# A minibinder on the surface of a jacalin-type lectin domain

The surface we are looking at combines a short helix near the target's N-terminus with a set of strands and the loops between them, mixing exposed aromatic side chains with polar and charged ones. It belongs to a jacalin-type lectin domain-containing protein from unclassified Acidobacteriota. Every structure and outcome here is computed, and no affinity is measured.

The target sequence: MQAQHHVPAATILSNWSDDPWTNGVQVDRMEDMEKLVVRTWNSIYEITIIEGRSGEILVRGGQFFPELTPARLTGATIGGCFCKMRGIYTGFRMEINANGQRTVTTPVRSIGILA

The starting binder, 85 residues long: QEEEEEGEEEVNLSDSEIQRFIDAFMRKLAKGEDPDKALEDLLRLINRANVSRSNARRIVRRVIRVLRRNNLASVLDDWYFPFIQ

Co-folded model of the target and the binder:
């Protein structure tokens, strides 16, 4: 059902900005037990860093994690095409693996670091 | 599994249009822009434009080749590309 359409590359490239617009965190640079609140288009996720270098976290939120769940953050991804490992960035989706299941969120809108 | 999201029209690019993305990336490097930032900006641009998965993969393969040829392969250390073996 998805219709194909063509947009000239020049139109797309005209939006390539030199402004710093990337907002995100690398969980591999965070301390253990630090906490994040991540808002996506559809959901809110609470994340506790367990071992940042490996991406081990506890996650609760959205429809996929109704209870606090041990998981591994793979990183910030665009639908299986590329993933910035161990990152969470606005405009990208989170990829989280728990209980043998891969979960991909809608795009991240905001990231809050909790004390 | 994925959060629910409505489908959107994907943008398709010709081979010559894909090359324009590569040329733009190379110009950023030639100007001395930070390669990590240039790659991040490119991938965010592809994402926001909803470029088709097929074309996004083609752009990424060529950008990786550019980085490797210019001894900038370390830029790729923070990324995982599931379509590359």
């Amino acid at each position: 059902m998805q219709a194909q359409h063509h947009v000239p590359a020049a139109t797309i490239l005209s939006n390539w900005s030199d402004d710093p617009w990337t907002n995100g965190v690398q969980v591999d640079r965070m301390e253990d037990m630090e906490k994040l609140v991540v808002r996506t288009w559809n959901s809110i996720y609470e994340i506790t860093i367990i071992e940042g270098r490996s991406g081990e976290i506890l996650v609760r939120g959205g429809q996929f994690f109704p209870e606090l769940t041990p998981a591994r953050l793979t990183g910030a991804t665009i639908g299986g095409c590329f993933c910035k490992m161990r990152g969470i960035y606005t405009g990208f989706r989170m990829e989280i693996n728990a209980n043998g299941q891969r979960t991909v969120t809608t795009p991240v809108r905001s990231i809050g670091i909790l004390a | 599994q994925e959060e629910e999201e409505e489908g959107e029209e994907e943008v398709n690019l010709s081979d010559s249009e894909i090359q324009r993305f590569i040329d733009a990336f190379m110009r950023k490097l030639a100007k001395g822009e930070d390669p990590d930032k240039a790659l991040e900006d490119l991938l965010r641009l592809i994402n926001r434009a909803n470029v088709s998965r097929s074309n996004a993969r083609r752009i990424v393969r060529r950008v990786i080749r550019v980085l490797r040829r210019n001894n900038l392969a370390s830029v790729l250390d923070d990324w995982y590309f599931p379509f590359i073996q």

The binder has a glutamate-rich N-terminal loop, a helical core and an aromatic C-terminal tail. Edits always refer to the binder. Each candidate is made from the incumbent, the best design so far, and compared with it.

## The helices and the aromatic tail

We begin with E40M and F81Y, and predicted binding is much stronger. On helix 2, binder Glu40 forms a salt bridge with target Lys84. Methionine trades that for packing against the target's Trp21, Lys84, Tyr89 and Phe92, plausibly because a flexible, nonpolar chain suits such aromatic surroundings. In the tail, Tyr81 rests on target Phe82 just as phenylalanine did. Neither edit is tested alone, and both go into the new incumbent.

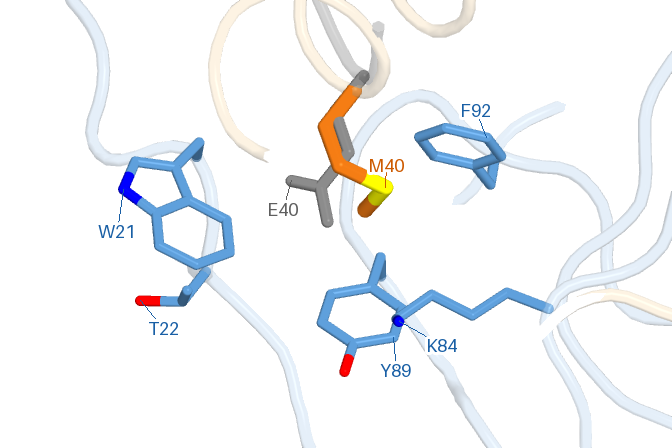
E40M near target Trp21, Lys84, Tyr89 and Phe92, with the old side chain gray, the new one orange and target residues blue. In every panel, a dashed line is a polar contact in that particular model; the description keeps to bonds found in a majority of the models.

L13H with F21Q brings a large predicted loss. Binder Phe21, on helix 1, lies against target Ala9, Ile12 and Leu13, while the binder's own Leu13 only grazes the target. Neither replacement keeps a steady contact, and the pose shifts. Polar glutamine is probably a poor partner for that greasy patch.

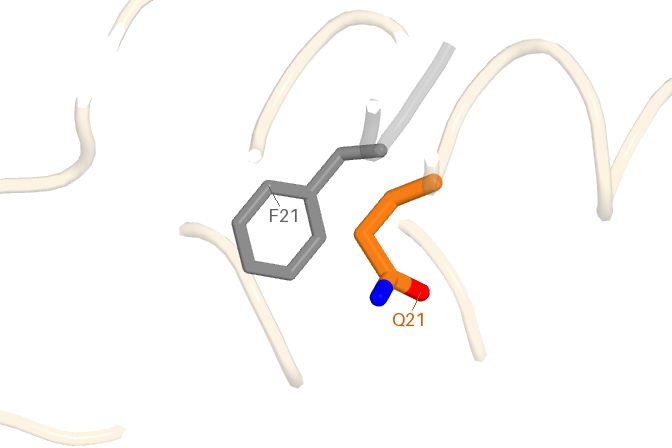
F21Q, with the old binder laid onto the new pose and no target residue near enough to draw.

E17Q and Y81S come out far behind in the prediction. On helix 1, Glu17 hydrogen-bonds to target His6 and the backbone of Ala9; neutral glutamine holds neither. Ser81 still touches target Phe82 and bonds to the backbone of Cys81, but has no ring to offer. Either edit could be responsible.

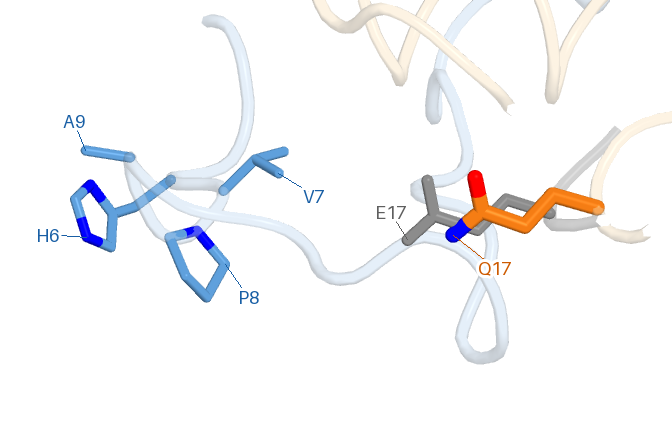
E17Q beside target His6, Val7, Pro8 and Ala9.

A candidate with K28G, R44E, W79R and Y81S is far less likely to bind, by the model. In the incumbent, Lys28 lies on target Trp16, Arg44 bonds to the backbone of target Trp21 and Thr90, and the tail's Trp79 and Tyr81 meet target Phe82. The candidate yields no reliable pose, so we cannot read its contacts or apportion blame.

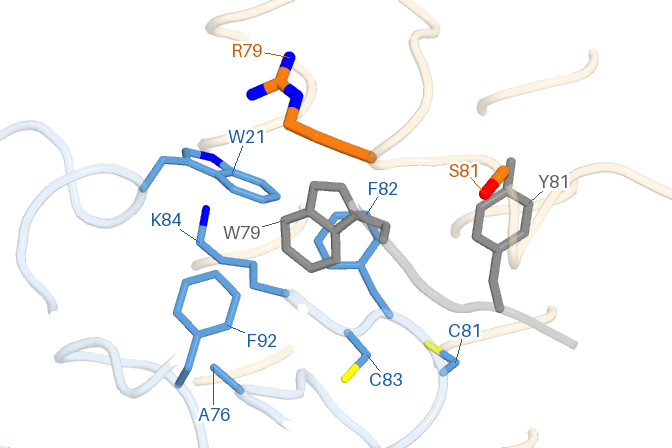
W79R and Y81S with target Trp21, Phe82, Cys83, Lys84 and Phe92.

## The N-terminal loop and the helical faces

With E4D, E9F, E17M and L45F, predicted binding is weaker. On helix 2, Leu45 fits among target Ile12, Leu13, Asn15 and Trp16; phenylalanine keeps only Ile12 and Trp16, perhaps because a flat ring fits less snugly. Met17 touches target Ala9 without glutamate's hydrogen bonds. In the loop, Phe9 moves from target His5 to His6, and Asp4 finds no lasting partner.

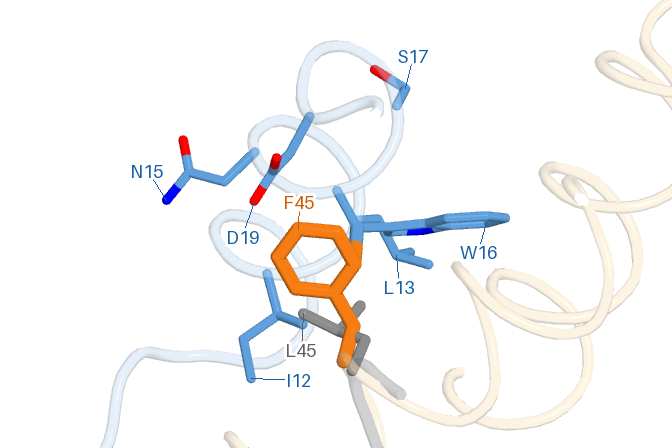
L45F among target Ile12, Leu13, Asn15 and Trp16.

Q1Y, E9D and L42I are expected to reduce affinity. Tyr1 does settle against target Arg102, but the shorter Asp9 loses target His5, and Ile42 on helix 2 loses target Trp16. Isoleucine branches closer to the backbone than leucine, which may limit its reach.

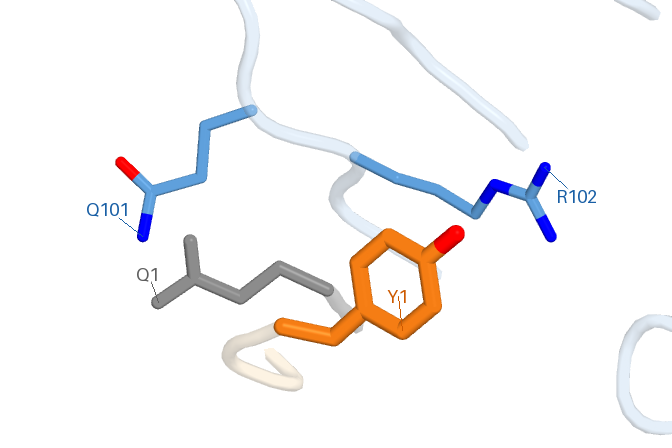
Q1Y beside target Gln101 and Arg102.

Next, E8V, K37I, N47F and N50W give a predicted loss. Val8 gives up a salt bridge to target Arg93, and Trp50 gives up a hydrogen bond to the same residue. On helix 2, Ile37 loses target Trp21, while Phe47 swaps a bond to the backbone of target Thr77 for packing on Gly79, retaining Ile78. The added nonpolar surface seems to find too little to cover.

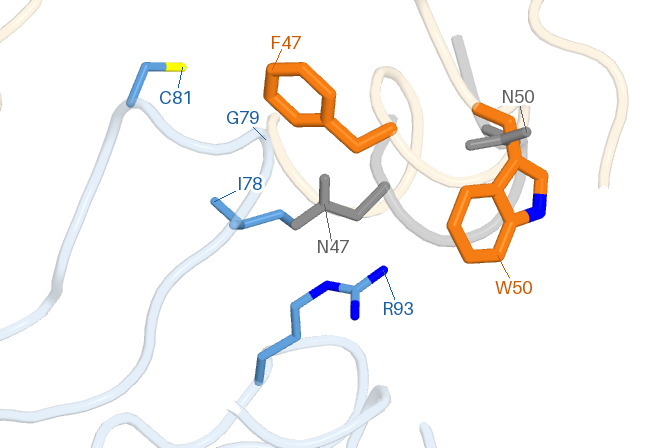
N47F and N50W near target Ile78, Gly79 and Arg93, with the old binder laid onto the new pose.

E5P, E8K and N12V leave predicted binding about the same. Binder Glu5 hydrogen-bonds to target Thr40, Ser43, Tyr45 and Thr106, and proline keeps none of these bonds. However, binder Glu3 picks up Thr40 and Tyr45, suggesting that a neighbouring glutamate can stand in. Lys8 loses the bridge to target Arg93, and Val12 retains the backbone pairing with target His5. The incumbent stays.

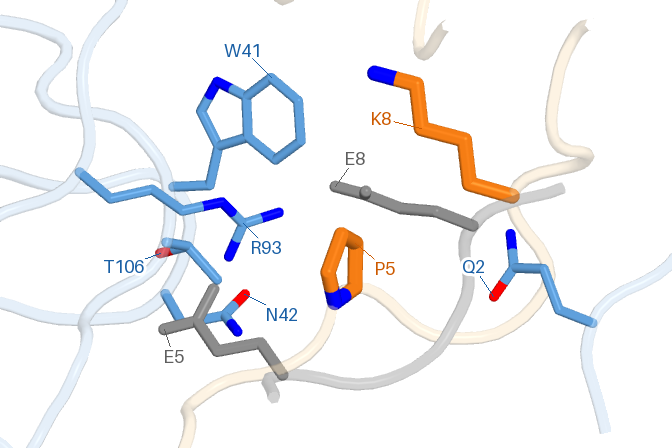
E5P and E8K near target Trp41, Asn42, Arg93 and Thr106, with the old binder laid onto the new pose.

The combination E6T, K28D and I84M falls behind in the prediction. On helix 1, Asp28 loses lysine's packing on target Trp16 and may be repelled by nearby target Asp18. Thr6 exchanges a backbone hydrogen bond to target Asn42 for packing, and the tail's Met84 stays on target Cys81.

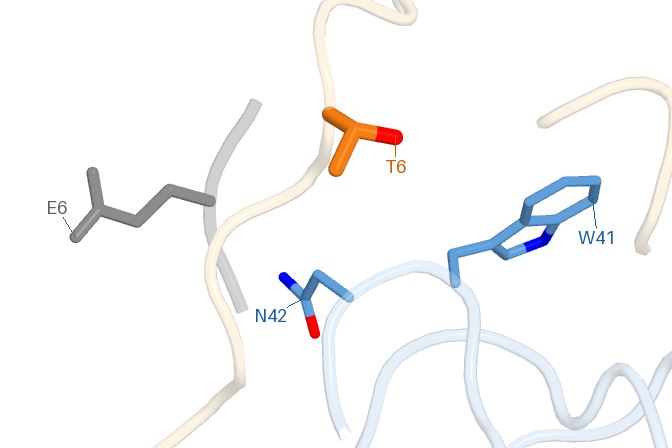
E6T beside target Trp41 and Asn42, with the old binder laid onto the new pose.

For E5K and E10W, the prediction is essentially unchanged, and we keep the incumbent. Lys5 abandons glutamate's hydrogen bonds and leans on target Trp41, while binder Gln1 gains contacts with target Thr103 and Val104, possibly compensating. Trp10 preserves a backbone pairing with target His5 that needs no particular side chain.

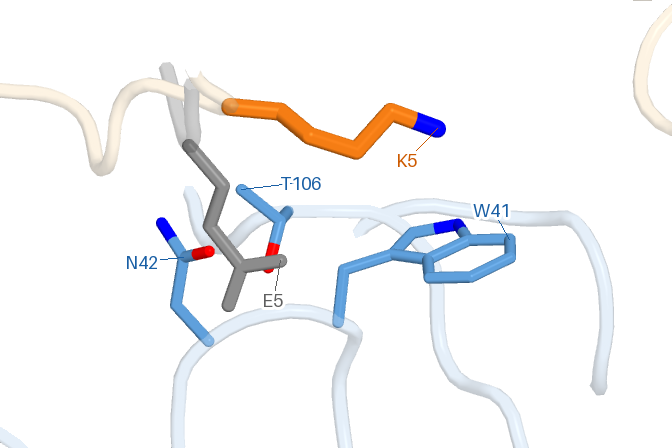
E5K near target Trp41, Asn42 and Thr106, with the old binder laid onto the new pose.

E2K, E17L and R48K make binding less likely, by the model. Lys2 forfeits a salt bridge with target Arg102, although its backbone now pairs with that strand. Lys48, on helix 2, leaves target Gly91. Leu17 makes no steady contact, so once again the bonds to target His6 and Ala9 disappear in a candidate that falls behind.

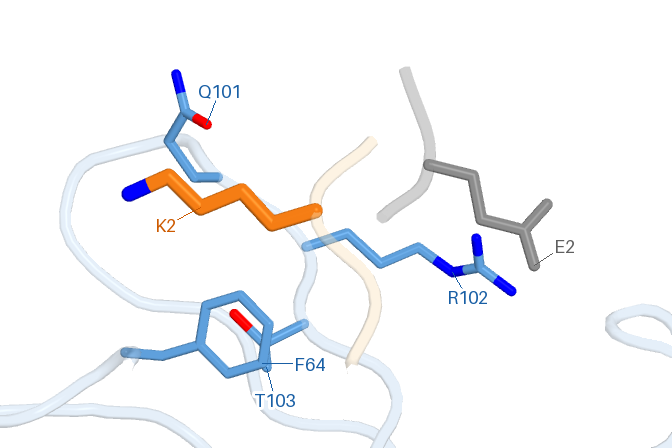
E2K near target Phe64, Gln101, Arg102 and Thr103, with the old binder laid onto the new pose.

## Around the target's aromatic side chains

R20V and W79Y weaken predicted binding. The tail's Trp79 spans target Phe82, Cys83, Lys84 and Phe92; tyrosine misses Phe92, presumably because its ring is smaller. Binder Asp78 also loses its salt bridge to target Lys84. On helix 1, position 20 moves from target Ala10 to Ala9.

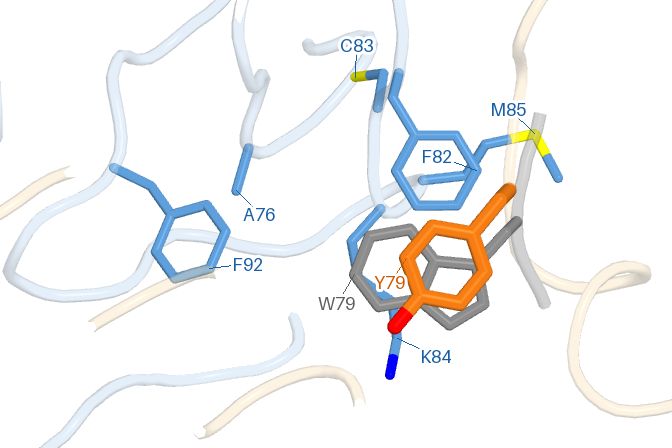
W79Y with target Phe82, Cys83, Lys84 and Phe92.

Pairing E5K with D41H produces neither a predicted gain nor a loss, so neither is kept. On helix 2, His41 preserves aspartate's packing on target Trp16 and adds a hydrogen bond to it. Lys5 merely brushes the target, and binder Gln1 again engages target Thr103 and Val104. Glu5 looks replaceable despite its many bonds.

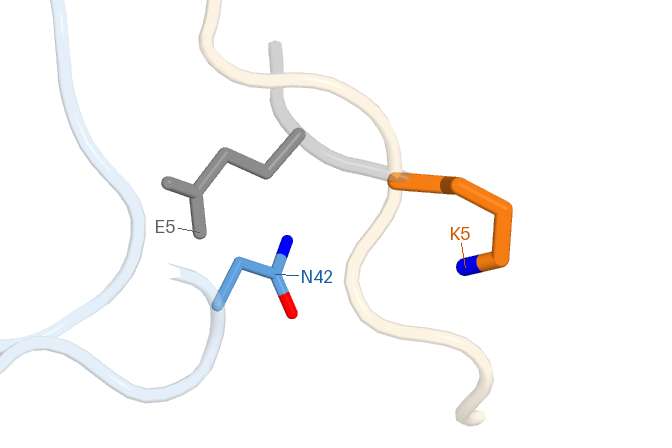
E5K beside target Asn42, with the old binder laid onto the new pose.

E5H, E10K and L43I are expected to reduce affinity sharply. His5 and Lys10 hardly reach the target, and position 10 loses its backbone pairing with target His5. On helix 2, Leu43 touches target Ile78, Phe82 and Phe92, whereas isoleucine misses Phe92. Since positions 5 and 10 have tolerated other edits, L43I is a reasonable suspect, though it is not isolated.

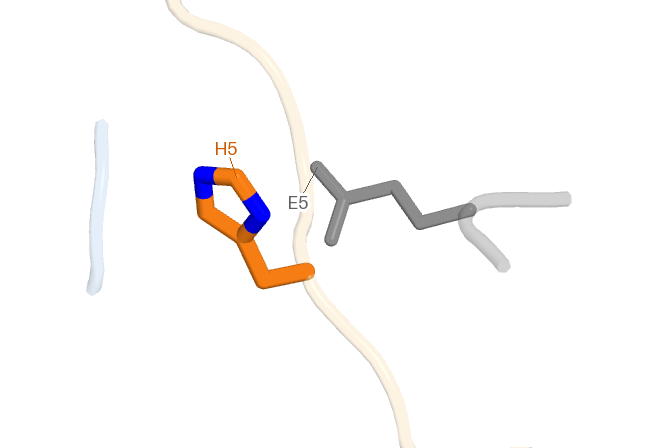
E5H, with the old binder laid onto the new pose and no target residue near enough to draw.

With F21Y, A49G, V60F and Y81M, we see a large predicted loss and a shifted pose. Tyr21 loses target Ala9, Ile12 and Leu13, and Gly49, at the end of helix 2, loses Ile12 too. Phe60 on helix 3 and Met81 in the tail still meet target Phe82. As with glutamine at position 21, a polar group may be unwelcome on the target's helix.

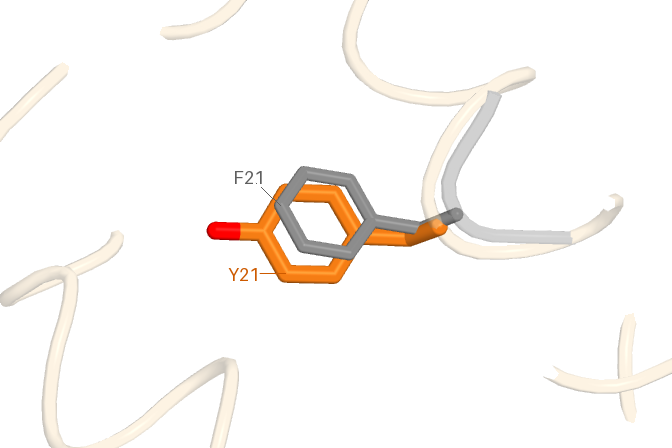
F21Y, with the old binder laid onto the new pose and no target residue near enough to draw.

## The strands and the rim of the interface

E2Q, E6L, D41N and N47I come out ahead in the prediction. Asn47 touches target Ile78 and bonds to the Thr77 backbone; isoleucine drops the bond and packs against Ile78, Phe92 and Pro107, apparently suiting this nonpolar spot. Leu6 covers target Trp41 and Thr106. Asn41 stays on target Trp16 and adds bonds to the Ser17 and Asp19 backbone, its amide being a donor that aspartate lacks. Gln2 trades its salt bridge for backbone pairing with target Arg102 and Val104, and binder Glu4 now bonds to target Ser43 and Tyr45. The edits share the credit, and all enter the incumbent.

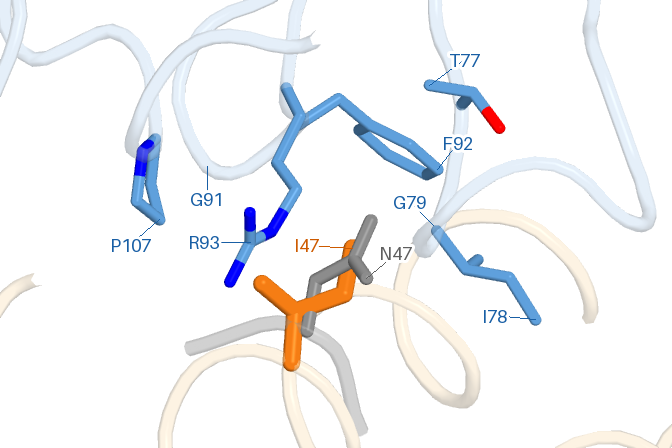
N47I among target Thr77, Ile78, Phe92 and Pro107.

R20Q and Y80E come out level in the prediction, leaving the incumbent in place. Gln20 rests on target Ala9, which arginine only skimmed. In the tail, Glu80 keeps tyrosine's backbone pairing with target Cys83 and its contact with Met85, suggesting that the ring matters little here.

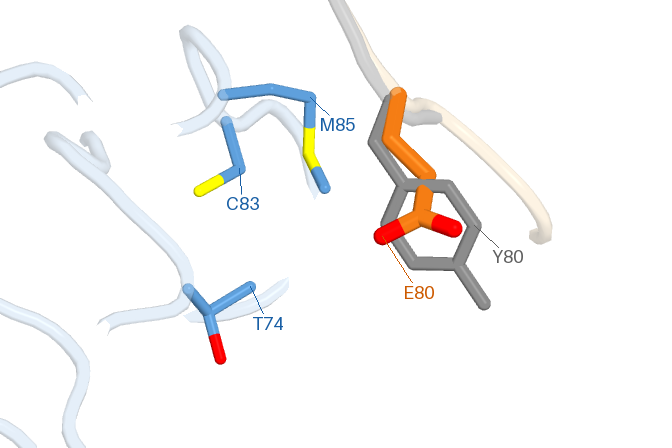
Y80E near target Thr74, Cys83 and Met85.

E9P, R20Q and D36E are expected to enhance affinity, and all are carried forward. Pro9 stays against target His5 but loses a hydrogen bond, Gln20 again meets target Ala9, and Glu36 on helix 2 keeps aspartate's salt bridge to target Lys84. The contacts do not explain the gain, though proline might stiffen the loop.

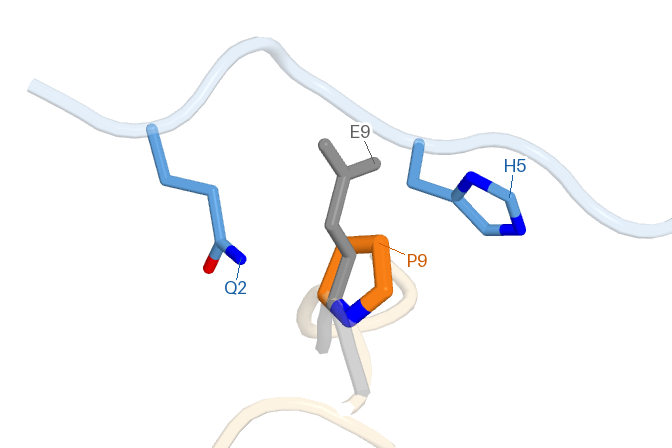
E9P beside target Gln2 and His5.

E10M, V11H, K28S and R57Y bring a predicted loss. In the loop, His11 gives up valine's packing on target Val7, and Met10 has no steady partner. Short Ser28 scarcely reaches target Trp16 and loses the salt bridge to Asp18. On helix 3, Tyr57 gains packing on target Cys81, apparently too little to compensate.

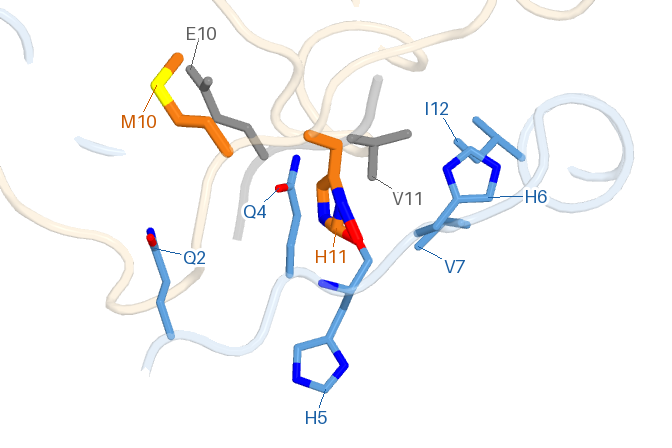
V11H and E10M near target Gln2, His5, Val7 and Ile12.

## What this target wants

The best design overall carries E2Q, E6L, E9P, R20Q, D36E, E40M, D41N, N47I and F81Y. Its modelled interface is confident, and its predicted binding is much stronger than the starting binder's.

Its sequence: QQEEELGEPEVNLSDSEIQQFIDAFMRKLAKGEDPEKALMNLLRLIIRANVSRSNARRIVRRVIRVLRRNNLASVLDDWYYPFIQ

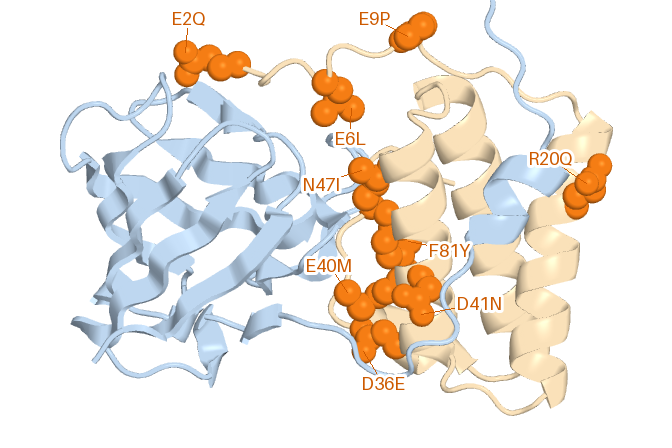
The whole final complex, with the target pale blue, the binder pale orange and side chains that differ from the start as orange spheres.

Because edits always came in groups, advice about single positions is inference. The predictions favor nonpolar coverage of two target regions. Around target Ile78, Phe82 and Phe92, the binder offers flexible or branched side chains at Met40, Leu43 and Ile47, a large ring at Trp79 and another aromatic at Tyr81. Along target Ile12, Leu13 and Trp16, it offers a nonpolar ring at Phe21 and leucines at 42 and 45.

At the edges, the predictions favor binder Glu17 near target Ala9, long, positive Lys28 between target Trp16 and Asp18, and an amide at binder position 41. Backbone pairing holds both ends of the binder, where positions 5 and 80 tolerate quite different side chains.

The changes to avoid, by the model, are polar groups at binder position 21, short or acidic residues at 28, removing Glu17, and shrinking the rings at 79 and 81. Even leucine-to-isoleucine swaps at 42 and 43 lose aromatic contacts, so the predictions favor matching shape as well as hydrophobicity.